The target is pseudouridine-5' phosphatase from Lachnospiraceae.

Target sequence: MIKGAIFDMDGLMFDTERLAKQGWLSAAKQLNYPITEEMIDHIRGTNVAYSKKLFLTTYGEKVDYDLARKVRTDYVNEWIEEHGVPIKKGLKELLSYLKEKEIPCAVATSTHRELATKYLKMAGVFDYFTEVVFGDEVSKGKPDPEIFLTAASKLGVSCKDCIILEDSPHGIKAGFAAGAKVIGIEDLTPLAKESLEMTTWVCESLDQVIEKIK

Starting binder: QEKYVPTREELLELFTLAYDALAKMNPDEGPPTLEEVGKSFAARLEVYLEYKNAQLAGDDDALGRESSDDDDQQ

Predicted complex (target, then binder):
């Protein structure tokens, strides 16, 4: 019996990685930079420090990484201001199902409180979640299980009785280490074999989770 | 301390990225030479291994995902 559901946010609930790719493509076009789609796909899900070093190694002075990233970020922000935060397929269906089954839901996000709350409210899903654990509330980030253990504790349940919904290798590893049933949602980058071995189920969209947990 | 070992697929990806980037940056020079690609691949591999080893040691900033808007003050 599932007693709680814990959701990652970025890339899992919101289609922000696709939007960020469009932002990078827009930056490359606007600045006439030779940034390839393959480079954009490669850096997705990595950290800024690595991406910046890789751009410097690859492009040297032909690309100003900080300028390109600013144009990318401005594109994303303008898009979200105009259209709202893009919601991943099946999110509201899954949340409605969990609410009907009286399974409490939490968010566990590396995103800070202000931005995460803004996005959850923009999407109209904030009230589905009993608890939100923000990145600044934990001492260790994913792949450490702390954020998920904290979320389960706030819900008043054991992580072993929870499902954890994730799209990233670090998040899947964190959920596995927390002892939960990890559901991997594949997005722009397929999950590697190591990540697949740590998941209980893999779905292409959040609504597909309903059939796995019935 | 554990050291990251890349897969054959990761090495091929880094090599392909080196080739594609050189070709796009210099479209009028014909295909990049083996020496150019090899130097670019080696440099990228060094950066990649530094990143992956930092992840293994717990040193990477999980809050700073490339696609995230949280890192706005750089």
């Amino acid at each position: 019996m599932i007693k709680g559901a814990i959701f990652d946010m970025d890339g899992l609930m919101f289609d922000t990685e696709r939007l960020a790719k469009q932002g990078w493509l827009s930056a490359a076009k606007q600045l006439n930079y030779p940034i390839t789609e393959e480079m954009i796909d490669h850096i997705r899900g990595t950290n800024v420090a690595y991406s910046k070093k890789l751009f410097l190694t690859t492009y040297g002075e032909k690309v100003d990484y900080d300028l390109a990233r600013k144009v990318r970020t401005d594109y994303v922000n303008e898009w979200i201001e105009e259209h709202g935060v893009p919601i991943k397929k099946g999110l509201k269906e899954l949340l409605s199902y969990l609410k009907e089954k009286e399974i409490p839901c939490a968010v566990a996000t590396s995103t800070h409180r202000e931005l995460a709350t803004k996005y959850l409210k923009m999407a109209g899903v904030f009230d589905y979640f009993t608890e939100v654990v923000f990145g600044d509330e934990v001492s260790k980030g994913k792949p450490d299980p702390e954020i998920f253990l904290t979320a389960a504790s706030k819900l008043g349940v054991s992580c072993k009785d929870c499902i954890i919904l994730e799209d990233s290798p670090h998040g899947i590893k964190a959920g596995f280490a927390a002892g939960a049933k990890v559901i991997g949602i594949e997005d722009l980058t397929p999950l590697a074999k190591e990540s697949l071995e740590m998941t209980t189920w893999v779905c292409e969209s959040l609504d597909q989770v309903i059939e796995k947990i019935k | 301390q554990e050291k990251y070992v890349p897969t054959r697929e990761e090495l091929l990806e880094l090599f392909t990225l080196a080739y594609d980037a050189l070709a796009k940056m210099n479209p009028d020079e014909g295909p990049p030479t083996l020496e150019e690609v090899g130097k670019s691949f080696a440099a990228r591999l060094e950066v990649y291994l530094e990143y992956k080893n930092a992840q293994l040691a717990g040193d990477d900033d999980a809050l700073g995902r490339e696609s995230s808007d949280d890192d706005d003050q750089q």

Every structure and binding outcome here is a computed prediction rather than a measurement.

## Ser68

S68D replaces a binder loop serine whose backbone hydrogen-bonds to the target's Arg69 and Arg72. Is it expected to raise or lower affinity?

Neither, so the starting design remains the baseline. Asp68 keeps only the bond to Arg69, and its charge finds no salt bridge.

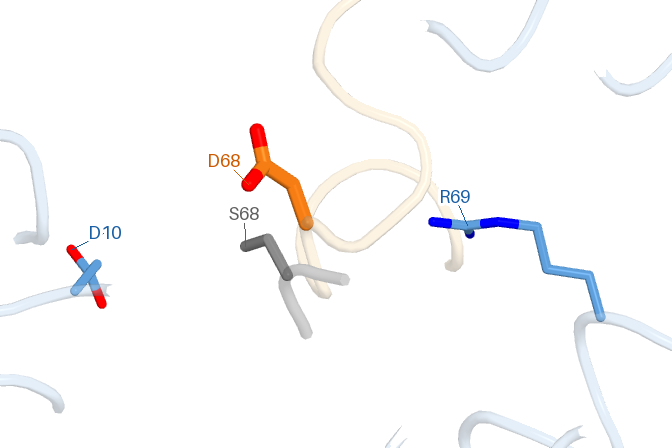
S68D near the target's Asp10 and Arg69, with the old side chain gray, the new one orange and target residues blue. Throughout, dashed lines are the polar contacts of just the one model drawn; only those that persist from model to model count as bonds in the text.

## Tyr51

In the binder's second helix, Tyr51 rests against the target's Thr46, Asn47 and Tyr50. How does Y51M compare with the baseline?

It probably performs far worse, and is dropped. The mutant cannot be placed on the target with confidence, suggesting that flexible methionine cannot replace the broad aromatic ring.

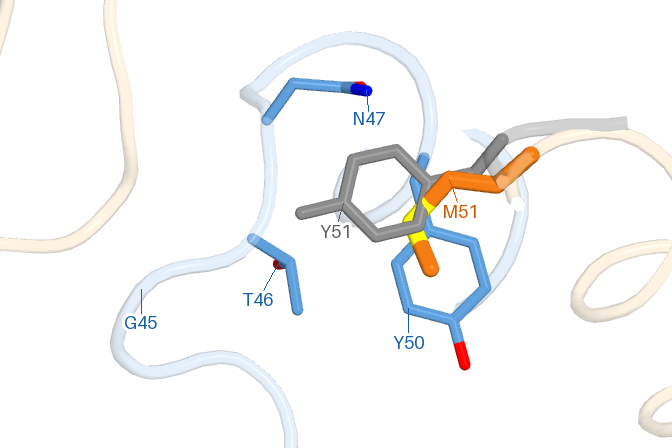
Y51M with the target's Thr46, Asn47 and Tyr50.

## Ser67

Binder loop residue Ser67 only grazes the target's Glu17, Ala20 and Arg72. What affinity change is expected from S67D?

An increase, making this mutant the baseline. Asp67 lies near the target's Glu17, a pairing of like charges, so the contacts do not explain the gain.

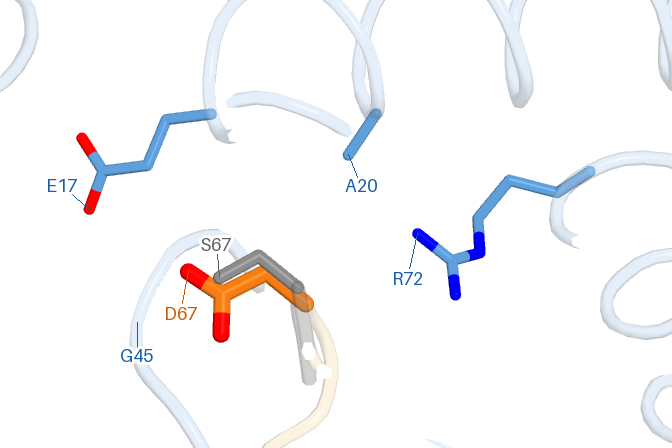
S67D with the target's Glu17, Ala20 and Arg72.

## Tyr48

Tyr48, in the binder's second helix, touches the target's His42 and Tyr50. Is Y48I expected to strengthen or weaken binding?

Weaken it, so tyrosine stays. Ile48 reaches Tyr50 but not His42, and hydrogen bonds gained elsewhere do not compensate. Spanning both target rings seems to take a larger side chain.

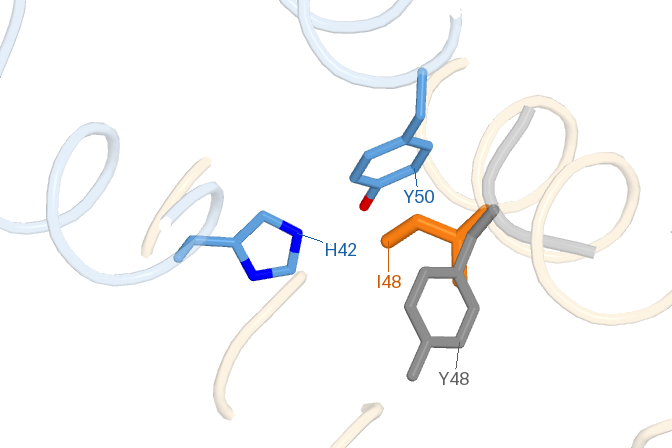
Y48I with the target's His42 and Tyr50.

## Arg65

The backbone of binder loop residue Arg65 hydrogen-bonds to the target's Arg69. How does R65Y fare against the baseline?

It probably falls short, and is discarded. Tyr65 meets the target's Thr46 and Asn47 and hydrogen-bonds to His170, while binder Glu66 also gains contacts. The backbone bond disappears, however, and losing a positive charge near the target's Glu17 may also hurt.

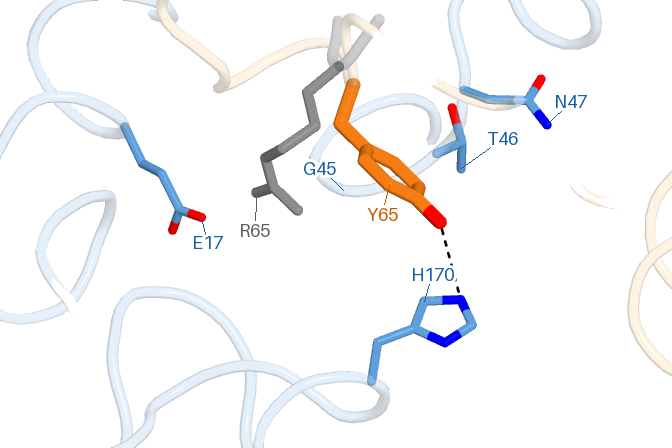
R65Y with the target's Glu17, Thr46, Asn47 and His170.

## Ala62

Ala62, in the binder's loop, has no lasting contact with the target. What is A62D expected to do to affinity?

Increase it, and the mutation joins the baseline. Asp62 hydrogen-bonds to the target's Ser110 and the backbone of Lys142. Its binder neighbors engage too, Asp61 with Gly141 and Leu63 with Ser110. A short hydrogen-bond acceptor appears to anchor this whole stretch.

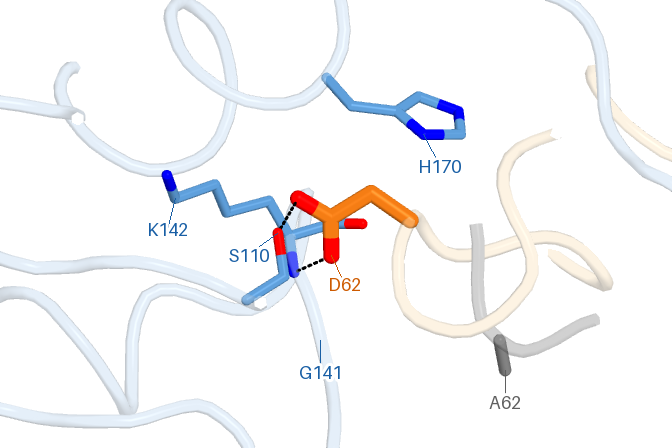
A62D with the target's Ser110, Gly141 and Lys142, the old binder overlaid on the new pose.

## Asp61

Binder Asp61 now nestles against the target's Gly141 and hydrogen-bonds to its backbone. Is D61F expected to enhance or reduce affinity?

Reduce it, so aspartate stays. Phe61 merely brushes the target's Lys142 and Pro143, and binder Asp62 and Leu63 lose contacts. The bulky ring, unable to make aspartate's bond, probably unsettles the loop.

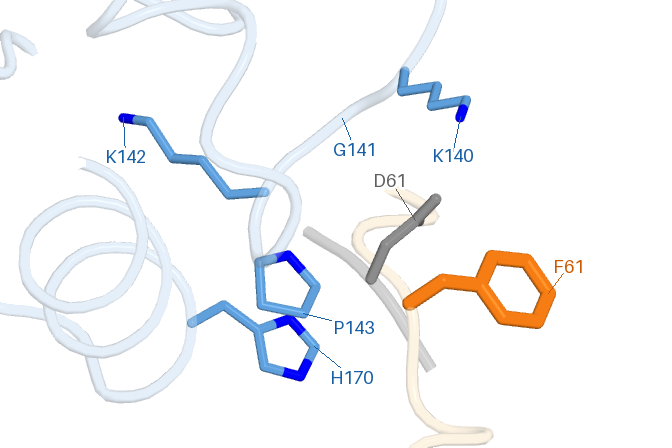
D61F with the target's Gly141, Lys142 and Pro143.

## Asp20

In the binder's first helix, Asp20 sits close to another negative residue, the target's Glu38. How does D20Y compare with the baseline?

It probably does better, and is carried forward. Tyr20 leans on Glu38, and binder Val47 picks up the target's Thr57. Relief of repulsion may contribute, though one comparison cannot establish that.

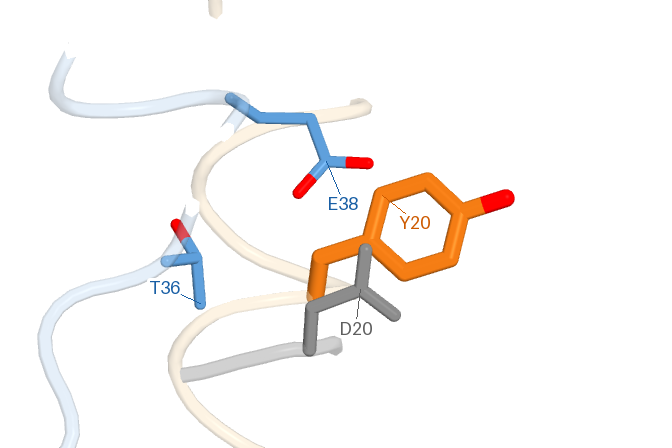
D20Y with the target's Thr36 and Glu38.

## Asp70

Binder loop residue Asp70 touches the target's Thr111, His112 and Leu115, hydrogen-bonding to the His112 backbone. What affinity change is expected from D70N?

None to speak of, so the baseline stands. Asn70 keeps that bond and adds one to the target's Ser110 backbone, while the Leu115 contact and binder Ser68's bond to Arg72 lapse. Hydrogen bonding seems to matter more here than charge.

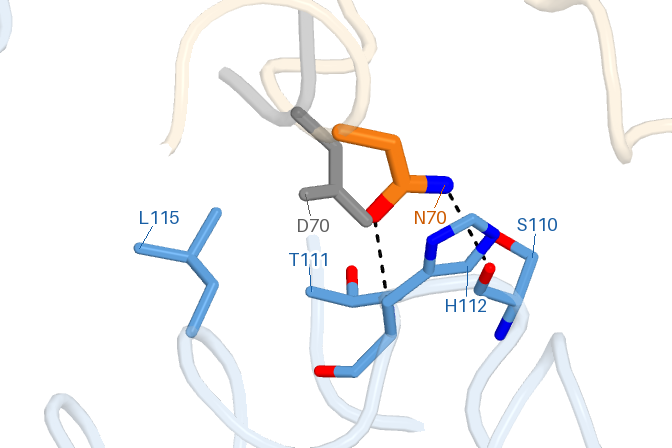
D70N with the target's Ser110, Thr111, His112 and Leu115.

## Lys24

Lys24, in the binder's first helix, lies across the target's Pro34 and Thr36. Is K24D expected to help or hinder binding?

Hinder it, and lysine is retained. Asp24 reaches only Thr36, and binder Val47 loses the target's Thr57. Lysine's long hydrocarbon stem probably matters, and a negative charge may be unwelcome near the target's Glu38.

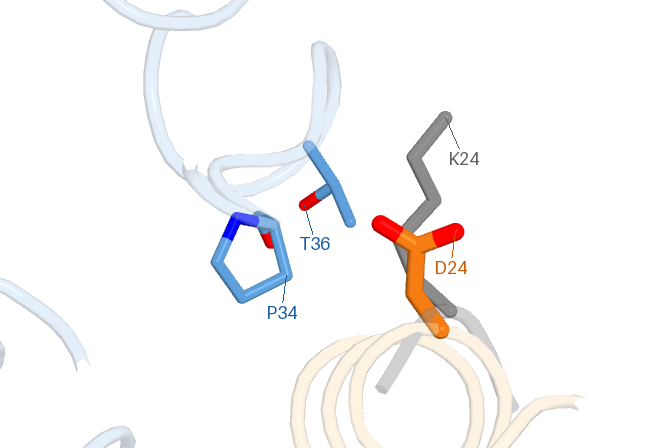
K24D with the target's Pro34 and Thr36.

## Arg44

In the binder's second helix, Arg44 contacts the target's Leu54 and Thr58, hydrogen-bonding to the latter. How does R44I fare against the baseline?

It probably comes out ahead, and becomes the baseline. Ile44 touches the same residues without the hydrogen bond. The benefit may come from removing arginine's length or positive charge, though the contacts leave this open.

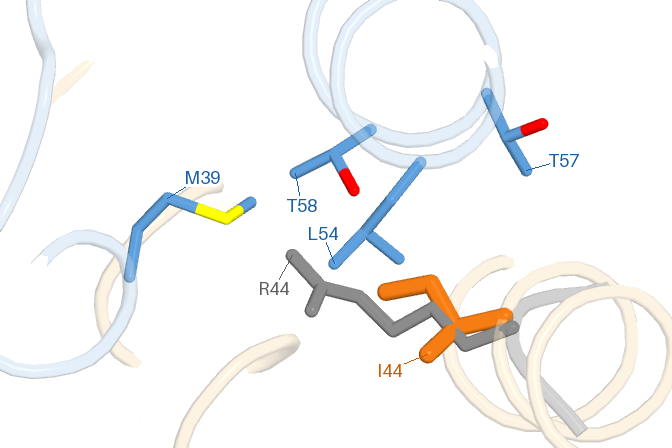
R44I with the target's Leu54 and Thr58.

## Tyr20

Y20D returns aspartate to the binder position where tyrosine leans on the target's Glu38. What affinity change is expected?

Hardly any, and Tyr20 stays. Asp20 also touches Glu38, despite their like charges. Tyrosine's earlier predicted advantage does not recur with Ile44 present, so it may be fragile or depend on context.

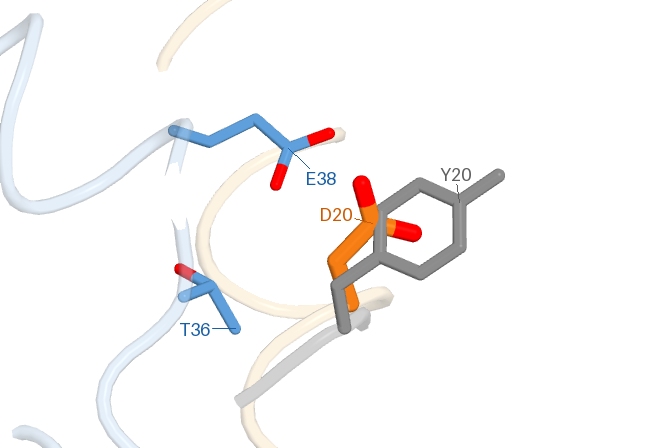
Y20D with the target's Thr36 and Glu38.

## Ile44

Binder Ile44 sits against the target's Leu54 and Thr58. Is I44E expected to raise or lower affinity?

Neither, so isoleucine remains. Glu44 keeps both contacts and restores a hydrogen bond to Thr58. Since an acidic and a hydrophobic residue fare alike, the earlier gain probably came from losing arginine.

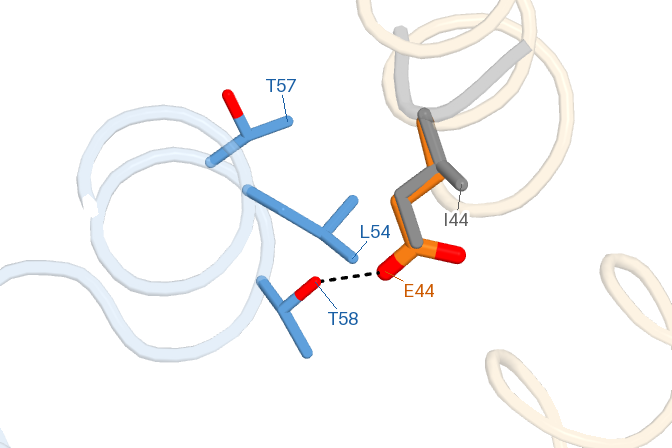
I44E with the target's Leu54, Thr57 and Thr58.

## Met25

Met25, in the binder's first helix, touches the target's Pro34, Tyr59 and Lys62. How does M25L compare with the baseline?

It probably matches it, and is not adopted. Leu25 meets the same partners, suggesting that either medium-sized hydrophobic side chain can cover this patch.

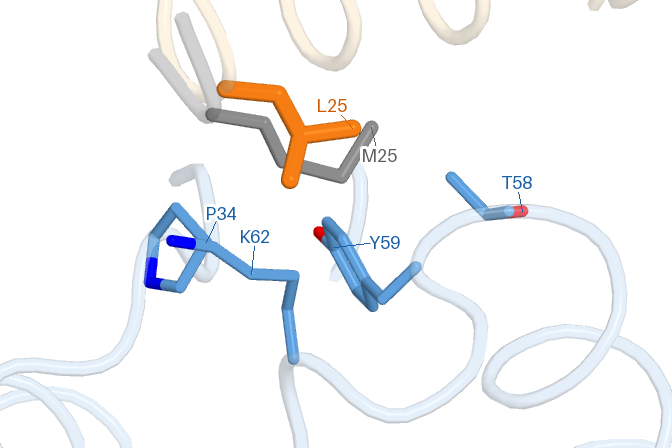
M25L with the target's Pro34, Tyr59 and Lys62.

## Asp69

Binder loop residue Asp69 forms a salt bridge with the target's Arg72 and a hydrogen bond with Tyr119. What affinity change is expected from D69A?

Essentially none, leaving the baseline unchanged. Ala69 simply rests against Tyr119. Elsewhere, binder Asp67 gains a bond to the target's Gly45 backbone and binder Ser68 loses its bond to the target's Arg69. The salt bridge appears dispensable, or its loss is offset.

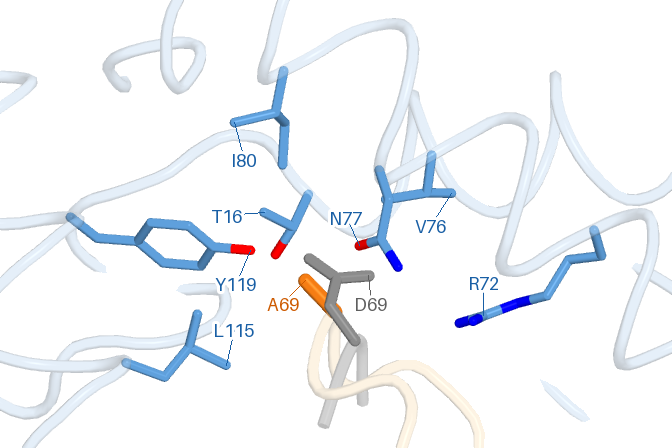
D69A with the target's Arg72, Val76 and Tyr119.

## Leu63

In the binder's loop, Leu63 touches the target's Ser110 and Gly141. Is L63I expected to strengthen or weaken binding?

Neither, and leucine stays. Ile63 holds no persistent contact, and binder Asp69 loses its salt bridge to the target's Arg72. These interactions probably contribute little.

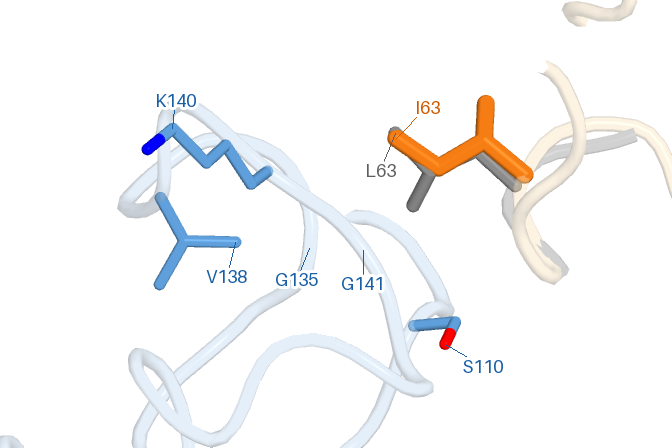
L63I with the target's Ser110 and Gly141.

## What the predictions favor

The best design carries D20Y+R44I+A62D+S67D. It is predicted to bind far better than the starting design, with a confidently modelled interface.

Final binder: QEKYVPTREELLELFTLAYYALAKMNPDEGPPTLEEVGKSFAAILEVYLEYKNAQLAGDDDDLGREDSDDDDQQ

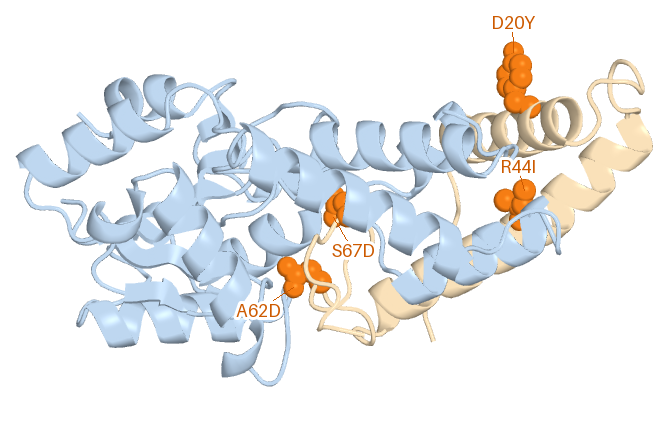
The final complex, with the target pale blue, the binder pale orange and side chains that differ from the start as orange spheres.

On the binder's helices, the predictions favor aromatic rings around the target's Tyr50: Tyr51 above all, and Tyr48, which also reaches His42. They favor long Lys24 over the target's Pro34 and Thr36, methionine or leucine at 25, and isoleucine or glutamate at 44. The preference for tyrosine at 20 is uncertain.

In the binder's loop, they favor aspartates at 61 and 62 to hydrogen-bond with the backbone of the target's Gly141 and Lys142. Arg65, which pairs with the target's Glu17 in the final model, is preferred to tyrosine, and Asp67 is favored for unclear reasons. Binder Glu66 makes extensive contacts, including the target's Trp24 and Thr46, but is untested. Binder positions 63, 68, 69 and 70 tolerate the substitutions tried.

The predictions argue against smaller nonaromatic residues at binder positions 48 and 51, aspartate at 24, arginine at 44, and aromatic rings at 61 and 65.